# Editing an antibody against human protocadherin Fat 4

The target is a cadherin domain of human protocadherin Fat 4.

Target sequence: DQLSYEVTLSESEPVNSRFFKVQASDKDSGANGEIAYTIAEGNTGDAFGIFPDGQLYIKSELDRELQDRYVLMVVASDRAVEPLSATVNVTVILEDVNDNRPLF

Starting antibody Fv, numbered sequentially along each chain: VH: QVQLVQSGGEVKKPGASVKVSCKASGYNLFTNSTSWVRQAPGQGLEWMGWIFPNFDEEKYAQKVQGRVSMTIDTHTSTANMELRSLRSDDTAVYYCAKNTLHYRSGKYYLLIDVWGQGTTVTVSS VL: DVVMTQSPLSLPVTLGQPASISCRSSQSLQDSIGENYLSWFQQRPGQSPRRLIYKASKRASGVPDRFSGSGSGTDFTLKISRVEAEDVGVYYCMQDFHAPPTFGGGTKVEIK

The predicted pose of the binder on its target:
């Protein structure tokens, strides 16, 4: 089965928040290849970015009213002479800002 | 649909061990966290610990530290909790529960969501 | 450990009438940005707990809108706007802001 992560964020999380790091298993026999990560699908509106080390971050301001759920297809590729790749899905769920001020 | 189906009830003697199994469906057990909670007869709920397999992390409540093990079998989609050196006050219904992962400003929170049906463990001499 | 105190311990109710359950924590459950990490669970007789509310006021999926949560910091309330027969059971609050997670002692809701 394909690996699938799920993480919930507030829509008020600021741009550049580094909210989740994807880590692929490095099972290369005898090789210590670097793994590079990209977001191949599901990144509507360029809302998220990923650093080459697998760190996801918020790239654009989030608006739950426009889209409250993203399924990001993250591709991990080694940098061997003949690259191998694997995919993992990261589901990002956005929630409303929770305002619990007392009412009078 | 997320479901957690637990193994059947057991009767044990003091000093024995018990293993409670929790089969998950509708989500991936390896990429999600599982909590274990117990409820003694007529009592409230007591958190026992959690496991997050993909990150190789686990935490146990102090009261059971050293006597409890939590593992995941990804092949069968089954979470297991083993409690050793049983005492009569370990008599309880044992629940597994799926957590949801929440991120807020540099911190992660694991919130209990869906519960299994419970497994009654009776420890009597 | 954070002590969670519920009141009342027993709550006899009349069908169709509102009900209110209080939960107090010995420490604040509010983070620096104002979110409160307090959940409410319902345990019907002979059943496992079911999540009703998380983060103090957010209703879990599939939970009827007659259930609502409110409060912040150390004082929280679960309300049932119109009690139905299936609402009988024990209600627990739980905090997961401070390690370890802790539960309240429960409030038993019964039909008069």
């Amino acid at each position: 089965d394909q690996l699938s992560y799920e993480v919930t964020l507030s829509e008020s999380e600021p741009v550049n928040s580094r909210f989740f790091k994807v880590q692929a298993s490095d099972k290369d026999s005898g090789a210590n290849g670097e793994i590079a990560y990209t977001i191949a699908e599901g990144n509507t509106g360029d809302a998220f970015g990923i650093f080459p080390d697998g760190q996801l971050y918020i790239k654009s301001e989030l608006d739950r009213e426009l889209q409250d759920r993203y399924v990001l297809m993250v591709v991990a590729s080694d940098r061997a002479v003949e690259p191998l790749s694997a995919t993992v899905n990261v589901t990002v769920i956005l929630e409303d800002v929770n305002d619990n001020r007392p009412l009078f | 649909q997320v479901q957690l189906v637990q193994s059947g009830g057991e009767v044990k003697k003091p000093g024995a061990s018990v293993k409670v199994s929790c089969k998950a469906s509708g989500y991936n057990l390896f990429t999600n966290s599982t909590s274990w909670v117990r409820q003694a007869p007529g009592q409230g709920l007591e958190w026992m610990g959690w496991i997050f397999p993909n990150f190789d992390e686990e935490k146990y409540a102090q009261k059971v530290q050293g006597r409890v093990s939590m593992t995941i079998d990804t092949h069968t989609s089954t979470a297991n909790m083993e409690l050793r050196s049983l005492r009569s006050d370990d008599t309880a219904v044992y629940y597994c529960a799926k957590n949801t992962l929440h991120y807020r400003s540099g911190k992660y929170y694991l919130l209990i969501d869906v519960w299994g049906q419970g497994t009654t463990v009776t420890v009597s001499s | 450990d954070v002590v969670m105190t519920q009141s009342p311990l027993s709550l006899p109710v009349t069908l169709g009438q509102p009900a209110s359950i209080s939960c107090r924590s010995s420490q604040s459950l509010q983070d620096s940005i104002g979110e409160n990490y307090l959940s409410w669970f319902q345990q019907r007789p002979g059943q496992s707990p079911r999540r009703l509310i998380y983060k103090a006021s957010k209703r879990a999926s599939g939970v009827p809108d007659r259930f609502s949560g409110s409060g912040s910091g150390t004082d929280f309330t679960l309300k049932i706007s119109r009690v139905e027969a299936e609402d009988v059971g024990v209600y627990y609050c739980m905090q997961d802001f401070h390690a370890p997670p802790t539960f309240g002692g429960g409030t038993k809701v019964e039909i008069k």

All structures and outcomes here are computed predictions, unverified by measurement.

## Step 1

Evaluate heavy N54S + heavy F55Q: better binder, worse binder, or equivalent?

Prediction: A much better binder, and both edits are carried forward. In CDR-H2, heavy N54 hydrogen-bonds to target Y5 and rests against it, while serine keeps only the packing. Heavy F55 lies against target F20, whereas glutamine just grazes target F20 and K21. The loop may fit more comfortably with a smaller and a more polar residue, but these thinner contacts do not explain the gain.

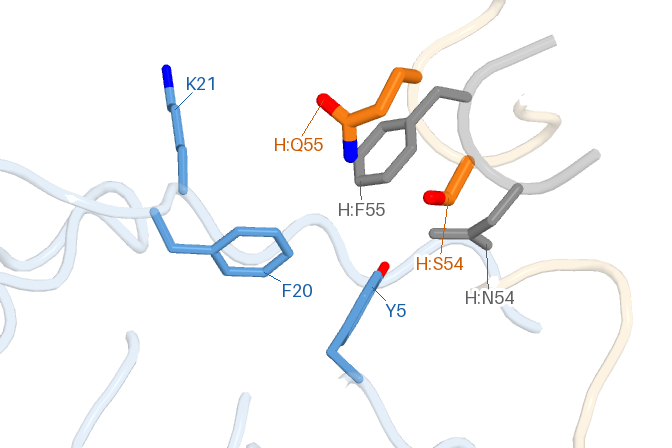
Heavy N54S + heavy F55Q near target Y5, F20 and K21, with old side chains gray, new ones orange and target residues blue. Throughout, dashed lines are the polar contacts of just the one model drawn; only those that persist from model to model count as bonds in the text.

## Step 2

Is heavy S54E + heavy R104K likely to make the binder stickier toward the target?

Prediction: No, likely far less sticky, and the edits are dropped. Heavy S54 sits against target Y5, and heavy R104 in CDR-H3 hydrogen-bonds to target S10. The variant has no reliable placement on the target. Glutamate may bring unwelcome charge beside an aromatic ring, or lysine may fail to reproduce arginine's bonding.

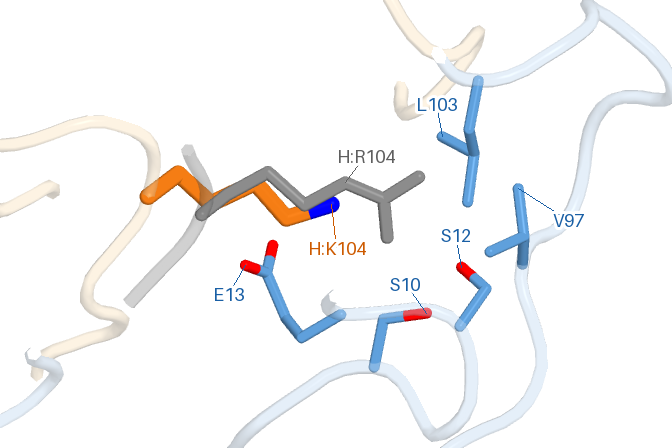
Heavy R104K near target S10, S12 and E13, with the variant laid onto the earlier design's pose.

## Step 3

For the heavy R104S + light I33N variant, indicate the direction of any change in binding to the target.

Prediction: Upward: binding improves, and both edits are kept. Heavy S104 gives up arginine's bond to target S10 and only brushes target E13. In CDR-L1, light I33 skims target V97 and R101, whereas asparagine donates a hydrogen bond to target E13, a natural partner for its amide.

Three more hydrogen bonds appear: heavy S54 to target Y5, heavy Q55 to the target K21 backbone, and the heavy L101 backbone to target T8. The whole interface may be settling more snugly, though neither edit can be credited alone.

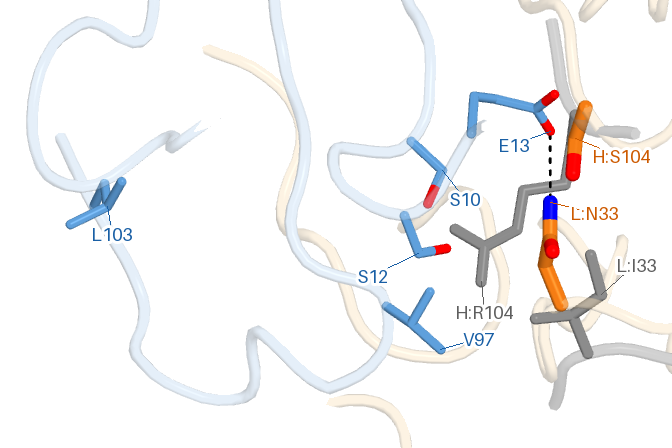
Heavy R104S + light I33N near target S10, S12, E13 and V97.

## Step 4

What is the net effect on binding when the best design so far is altered to give the heavy F30K + heavy Y108Q variant?

Prediction: A net loss, so the edits are discarded. Heavy F30 in CDR-H1 covers target Q23, S25 and D26. Heavy Y108 in CDR-H3 leans on target F19 and F20 and hydrogen-bonds to the F19 backbone. Neither replacement holds a lasting contact, suggesting that flexible polar chains stand in poorly for these rings. Heavy Y103 gains some packing, but bonds to target T8 and D26 disappear.

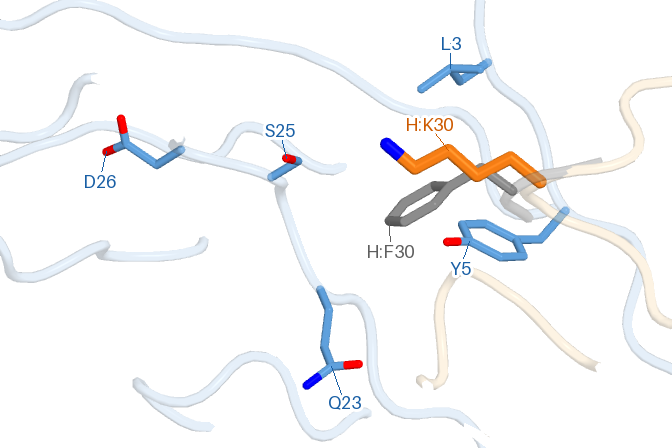
Heavy F30K near target Q23, S25 and D26.

## Step 5

Claim: the heavy T31V + heavy S105Y variant is a better binder than the best design so far. Agree or disagree?

Prediction: Disagree; it binds far worse and is set aside. Heavy T31 in CDR-H1 nestles against target L3, S4 and Y5 and hydrogen-bonds to the S4 backbone. Valine has a similar shape and keeps the packing, but lacks the hydroxyl for that bond. Heavy Y105 retains serine's backbone bond to target E13 and adds packing on target E13 and P14. The missing hydroxyl is a plausible cost, as is the loss of a bond from heavy T74, in the framework, to target D26.

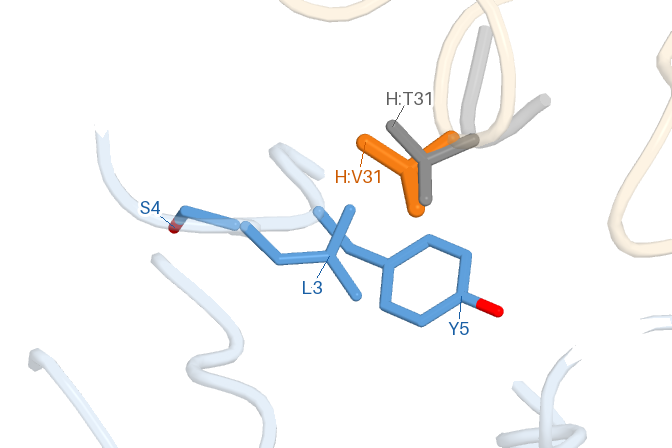
Heavy T31V beside target L3, S4 and Y5.

## Step 6

Evaluate heavy S105T + light G34S: better binder, worse binder, or equivalent?

Prediction: A worse binder, which is not kept. Heavy 105 bonds to target E13 through its backbone, so threonine preserves that link. Light G34 in CDR-L1 grazes target V97, while serine makes no consistent contact. The heavy S54 bond to target Y5 also goes. Added bulk might disturb either loop, but the contacts give no clear cause.

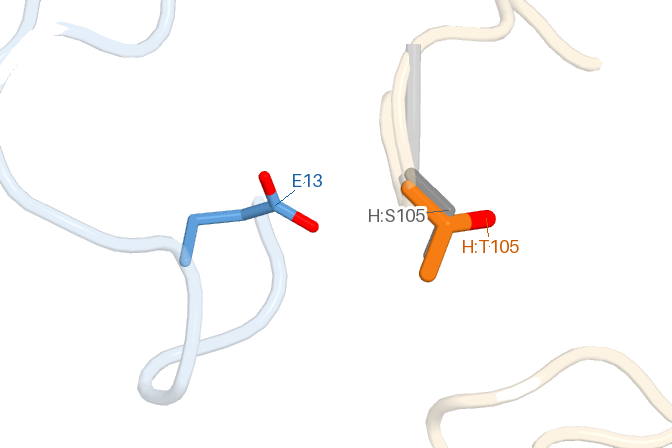
Heavy S105T beside target E13.

## Step 7

Is heavy L101A + heavy H102T likely to make the binder stickier toward the target?

Prediction: No, likely far less sticky, so both original residues stay. These CDR-H3 positions run along a target strand. Heavy L101 packs against target V7 and F20 and pairs backbones with target T8. Heavy H102 hydrogen-bonds to both the side chain and backbone of target T8 and touches target L9. The variant finds no dependable pose, perhaps because the shorter side chains leave this central patch underfilled.

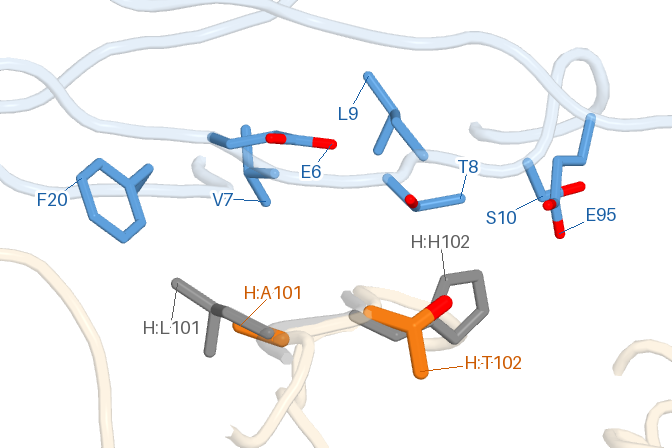
Heavy L101A + heavy H102T near target V7, T8, L9 and F20.

## Step 8

For the heavy L101M + heavy S104I variant, indicate the direction of any change in binding to the target.

Prediction: Sharply downward, and the edits are dropped. Again the binder cannot be placed with confidence. Methionine is hydrophobic but may not match leucine's branched fit against target V7 and F20. Isoleucine puts a nonpolar group where heavy S104 borders the charged target E13. Either could be responsible.

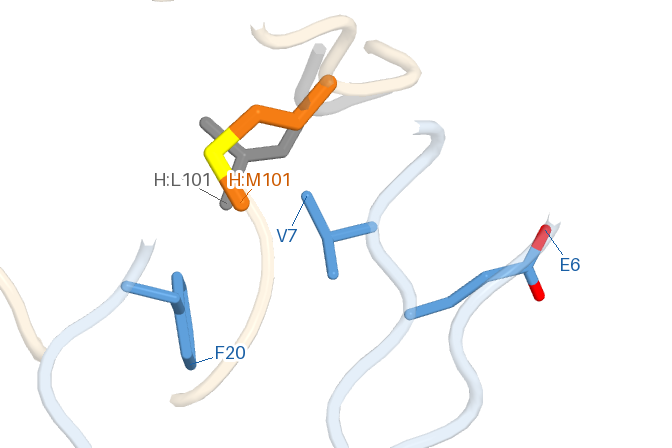
Heavy L101M near target E6, V7 and F20.

## Step 9

What is the net effect on binding when the best design so far is altered to give the heavy Y103D + heavy Y108R variant?

Prediction: A large net loss, and neither edit is retained. Heavy Y103 in CDR-H3 lies against target E13 and F19. Aspartate keeps the backbone pairing with target T8 and the F19 contact, but loses E13, whose charge it shares. Heavy R108 keeps none of tyrosine's contacts with target F19 and F20, and bonds to target K21 and D26 vanish elsewhere. As in step 4, this aromatic patch seems to favor a ring at heavy 108.

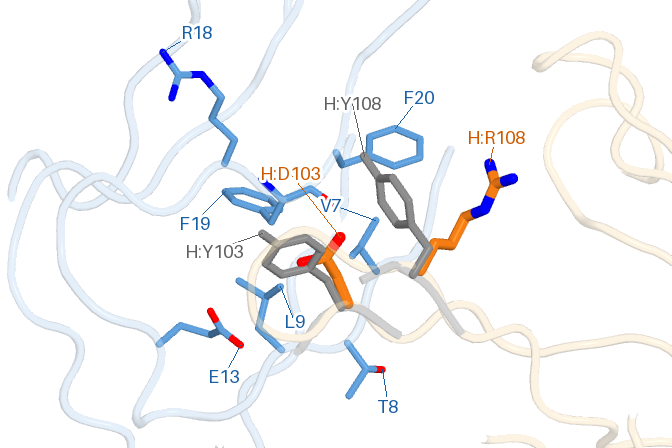
Heavy Y103D + heavy Y108R near target T8, E13, F19 and F20.

## Step 10

Claim: the heavy L101E + light G34Y variant is a better binder than the best design so far. Agree or disagree?

Prediction: Disagree; it binds much worse and is discarded. Heavy E101 keeps both backbone bonds to target T8 but loses leucine's packing on target V7 and F20, a greasy surface ill suited to a carboxylate. Light Y34 reaches target R101, and light E35 gains a bond to target S10, without making up the loss. Backbone pairing alone appears insufficient at heavy 101.

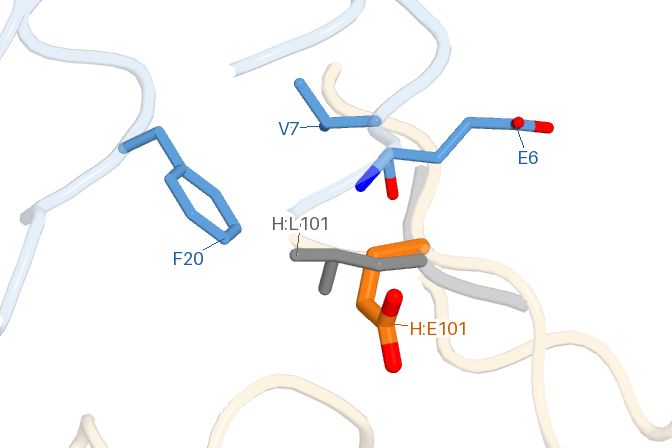
Heavy L101E near target E6, V7 and F20.

## Step 11

Evaluate heavy Q55I + light R59G: better binder, worse binder, or equivalent?

Prediction: A much worse binder, so the best design so far stands. Isoleucine cannot make the side-chain hydrogen bond from heavy Q55 to the target K21 backbone, and finds no other lasting contact. Nearby links to target Y5, S25 and D26 also go. Together with step 1, this suggests that heavy 55 suits a polar residue. Light 59 in CDR-L2 has no stable target contact in either form, though glycine could loosen its loop.

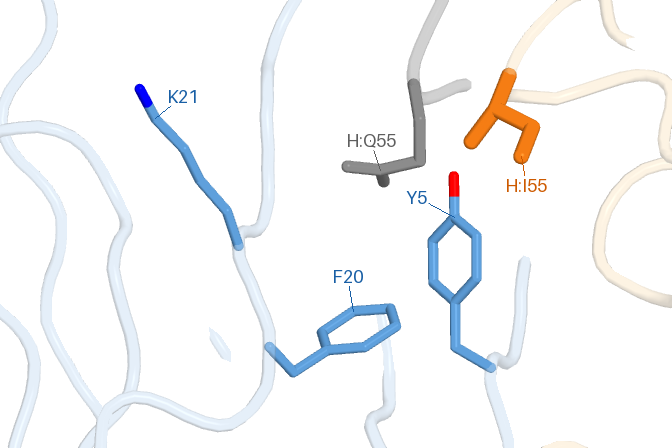
Heavy Q55I near target Y5, F20 and K21.

## Step 12

Is heavy T31M + light R59F likely to make the binder stickier toward the target?

Prediction: No, likely less sticky, and the edits are not kept. Heavy M31 still touches target L3, S4 and Y5 but, like valine, loses the bond to the S4 backbone. Light F59 makes no regular contact, just as arginine makes none. The missing bond is the visible cost, although an indirect effect of light F59 is possible.

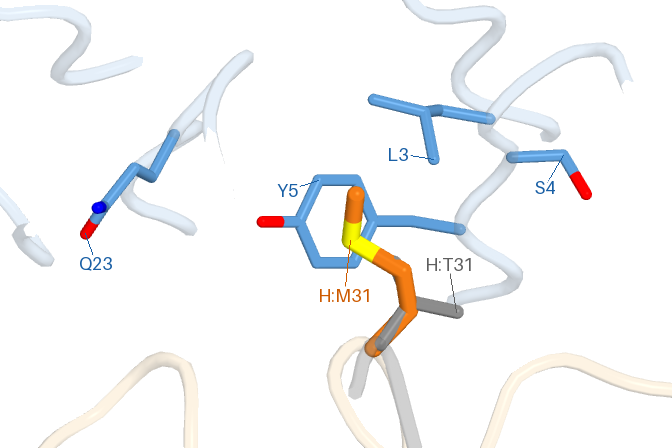
Heavy T31M near target L3, S4, Y5 and Q23.

## Step 13

For the heavy H102L + light E35T variant, indicate the direction of any change in binding to the target.

Prediction: Steeply downward, and the variant is dropped. Heavy L102 still rests on target T8 but loses both of histidine's hydrogen bonds and the target L9 contact. In CDR-L1, light E35 packs against target V97, which threonine only skims. Bonds to target Y5, K21 and D26 go as well. Histidine probably suits this strand because it offers both a flat ring and polar nitrogens.

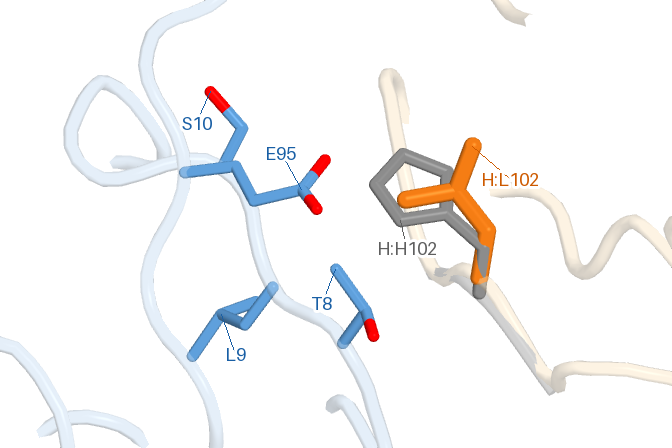
Heavy H102L near target T8, L9, S10 and E95.

## Step 14

What is the net effect on binding when the best design so far is altered to give the heavy T31I + light R59F variant?

Prediction: A large net loss, so the edits are discarded. Heavy I31 touches target S4 and Y5 but loses the S4 backbone bond and target L3, which heavy N28 picks up. Heavy F30 slips off target S25 and D26, and heavy T74 loses its bond to D26. Light F59 again has no steady contact. Step 12 shares that edit, so the deeper loss points to isoleucine, whose branched bulk may displace CDR-H1 more than flexible methionine does.

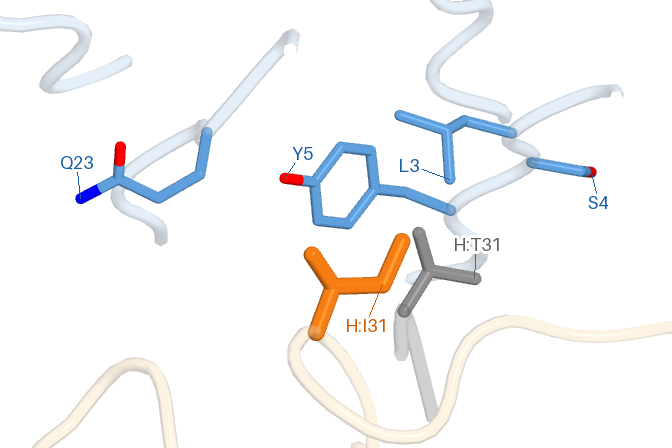
Heavy T31I near target L3, S4, Y5 and Q23.

## Step 15

Claim: the light E35S + light K58I variant is a better binder than the best design so far. Agree or disagree?

Prediction: Disagree; it is about equal and is not adopted. Light S35 only brushes target V97. In CDR-L2, light K58 lies against target E95 and bonds to the target D96 backbone, while isoleucine merely grazes E95. These edge contacts seem dispensable. Some heavy-chain bonds to target Y5 and T8 also disappear, so a lost hydrogen bond does not always signal weaker predicted binding.

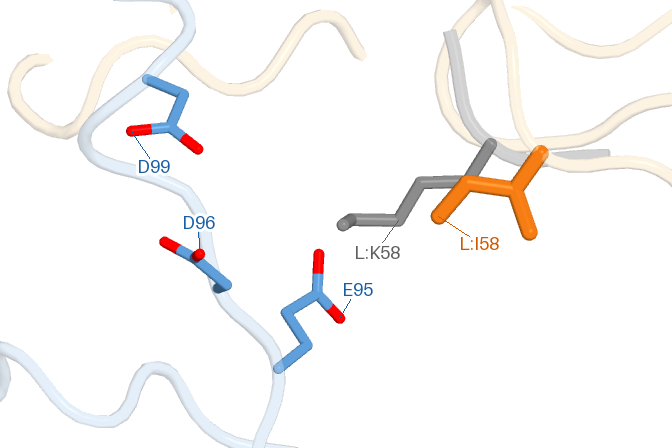
Light K58I near target E95, D96 and D99.

## Step 16

Evaluate heavy Y103L + heavy S104T: better binder, worse binder, or equivalent?

Prediction: A much worse binder, and the edits are dropped. Heavy L103 keeps the backbone pairing with target T8 and the target F19 contact, trading target E13 for V7 and F20. Heavy T104 gains a hydrogen bond to target E13. However, heavy H102 loses both bonds to target T8, and heavy L101 loses one. The new contacts may come at the price of shifting CDR-H3 along its strand.

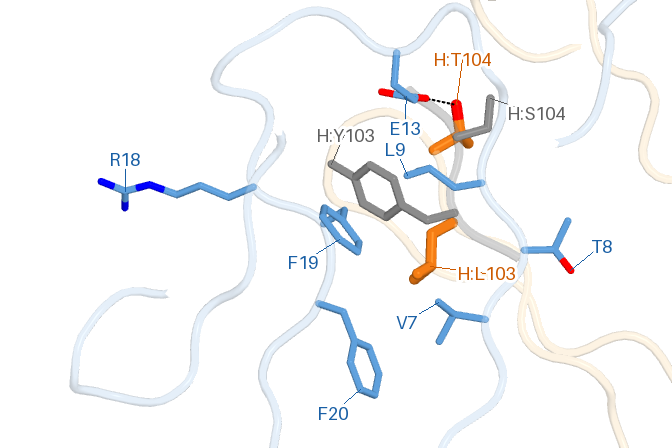
Heavy Y103L + heavy S104T near target V7, T8, E13, F19 and F20.

## The best design and what the target favors

The best design comes from step 3 and carries heavy N54S + heavy F55Q + heavy R104S + light I33N. It is predicted to bind far better than the start, with a confidently modelled interface.

Final sequence: VH: QVQLVQSGGEVKKPGASVKVSCKASGYNLFTNSTSWVRQAPGQGLEWMGWIFPSQDEEKYAQKVQGRVSMTIDTHTSTANMELRSLRSDDTAVYYCAKNTLHYSSGKYYLLIDVWGQGTTVTVSS VL: DVVMTQSPLSLPVTLGQPASISCRSSQSLQDSNGENYLSWFQQRPGQSPRRLIYKASKRASGVPDRFSGSGSGTDFTLKISRVEAEDVGVYYCMQDFHAPPTFGGGTKVEIK

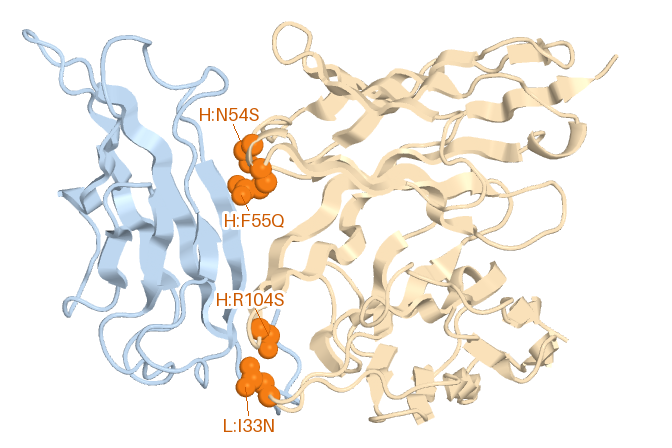
The final complex, with the target pale blue, the binder pale orange and side chains that differ from the start as orange spheres.

Because the edits come in pairs, preferences at single positions are inferences. The predictions favor a CDR-H3 that pairs its backbone with target T8, with leucine at heavy 101 against target V7 and F20 and histidine at heavy 102 bonding to T8. Tyrosines at heavy 103 and 108 cover target F19, and small serines suit heavy 104 and 105 beside target E13.

Around this core, they favor a ring at heavy 30, a threonine hydroxyl at heavy 31 for the target S4 backbone, and serine at heavy 54 for target Y5. Amides suit heavy 55 and light 33, reaching the target K21 backbone and target E13. Light Y54 and K55 hold target E95 by a hydrogen bond and a salt bridge, though neither is tested, while light 35 and 58 appear more tolerant.

The predictions argue against putting charge on the target's V7, F19 and F20 patch, removing the aromatic rings, adding bulk at heavy 104 or 105, and replacing the hydrogen-bonding side chains at heavy 31, 55 and 102 with hydrophobic ones.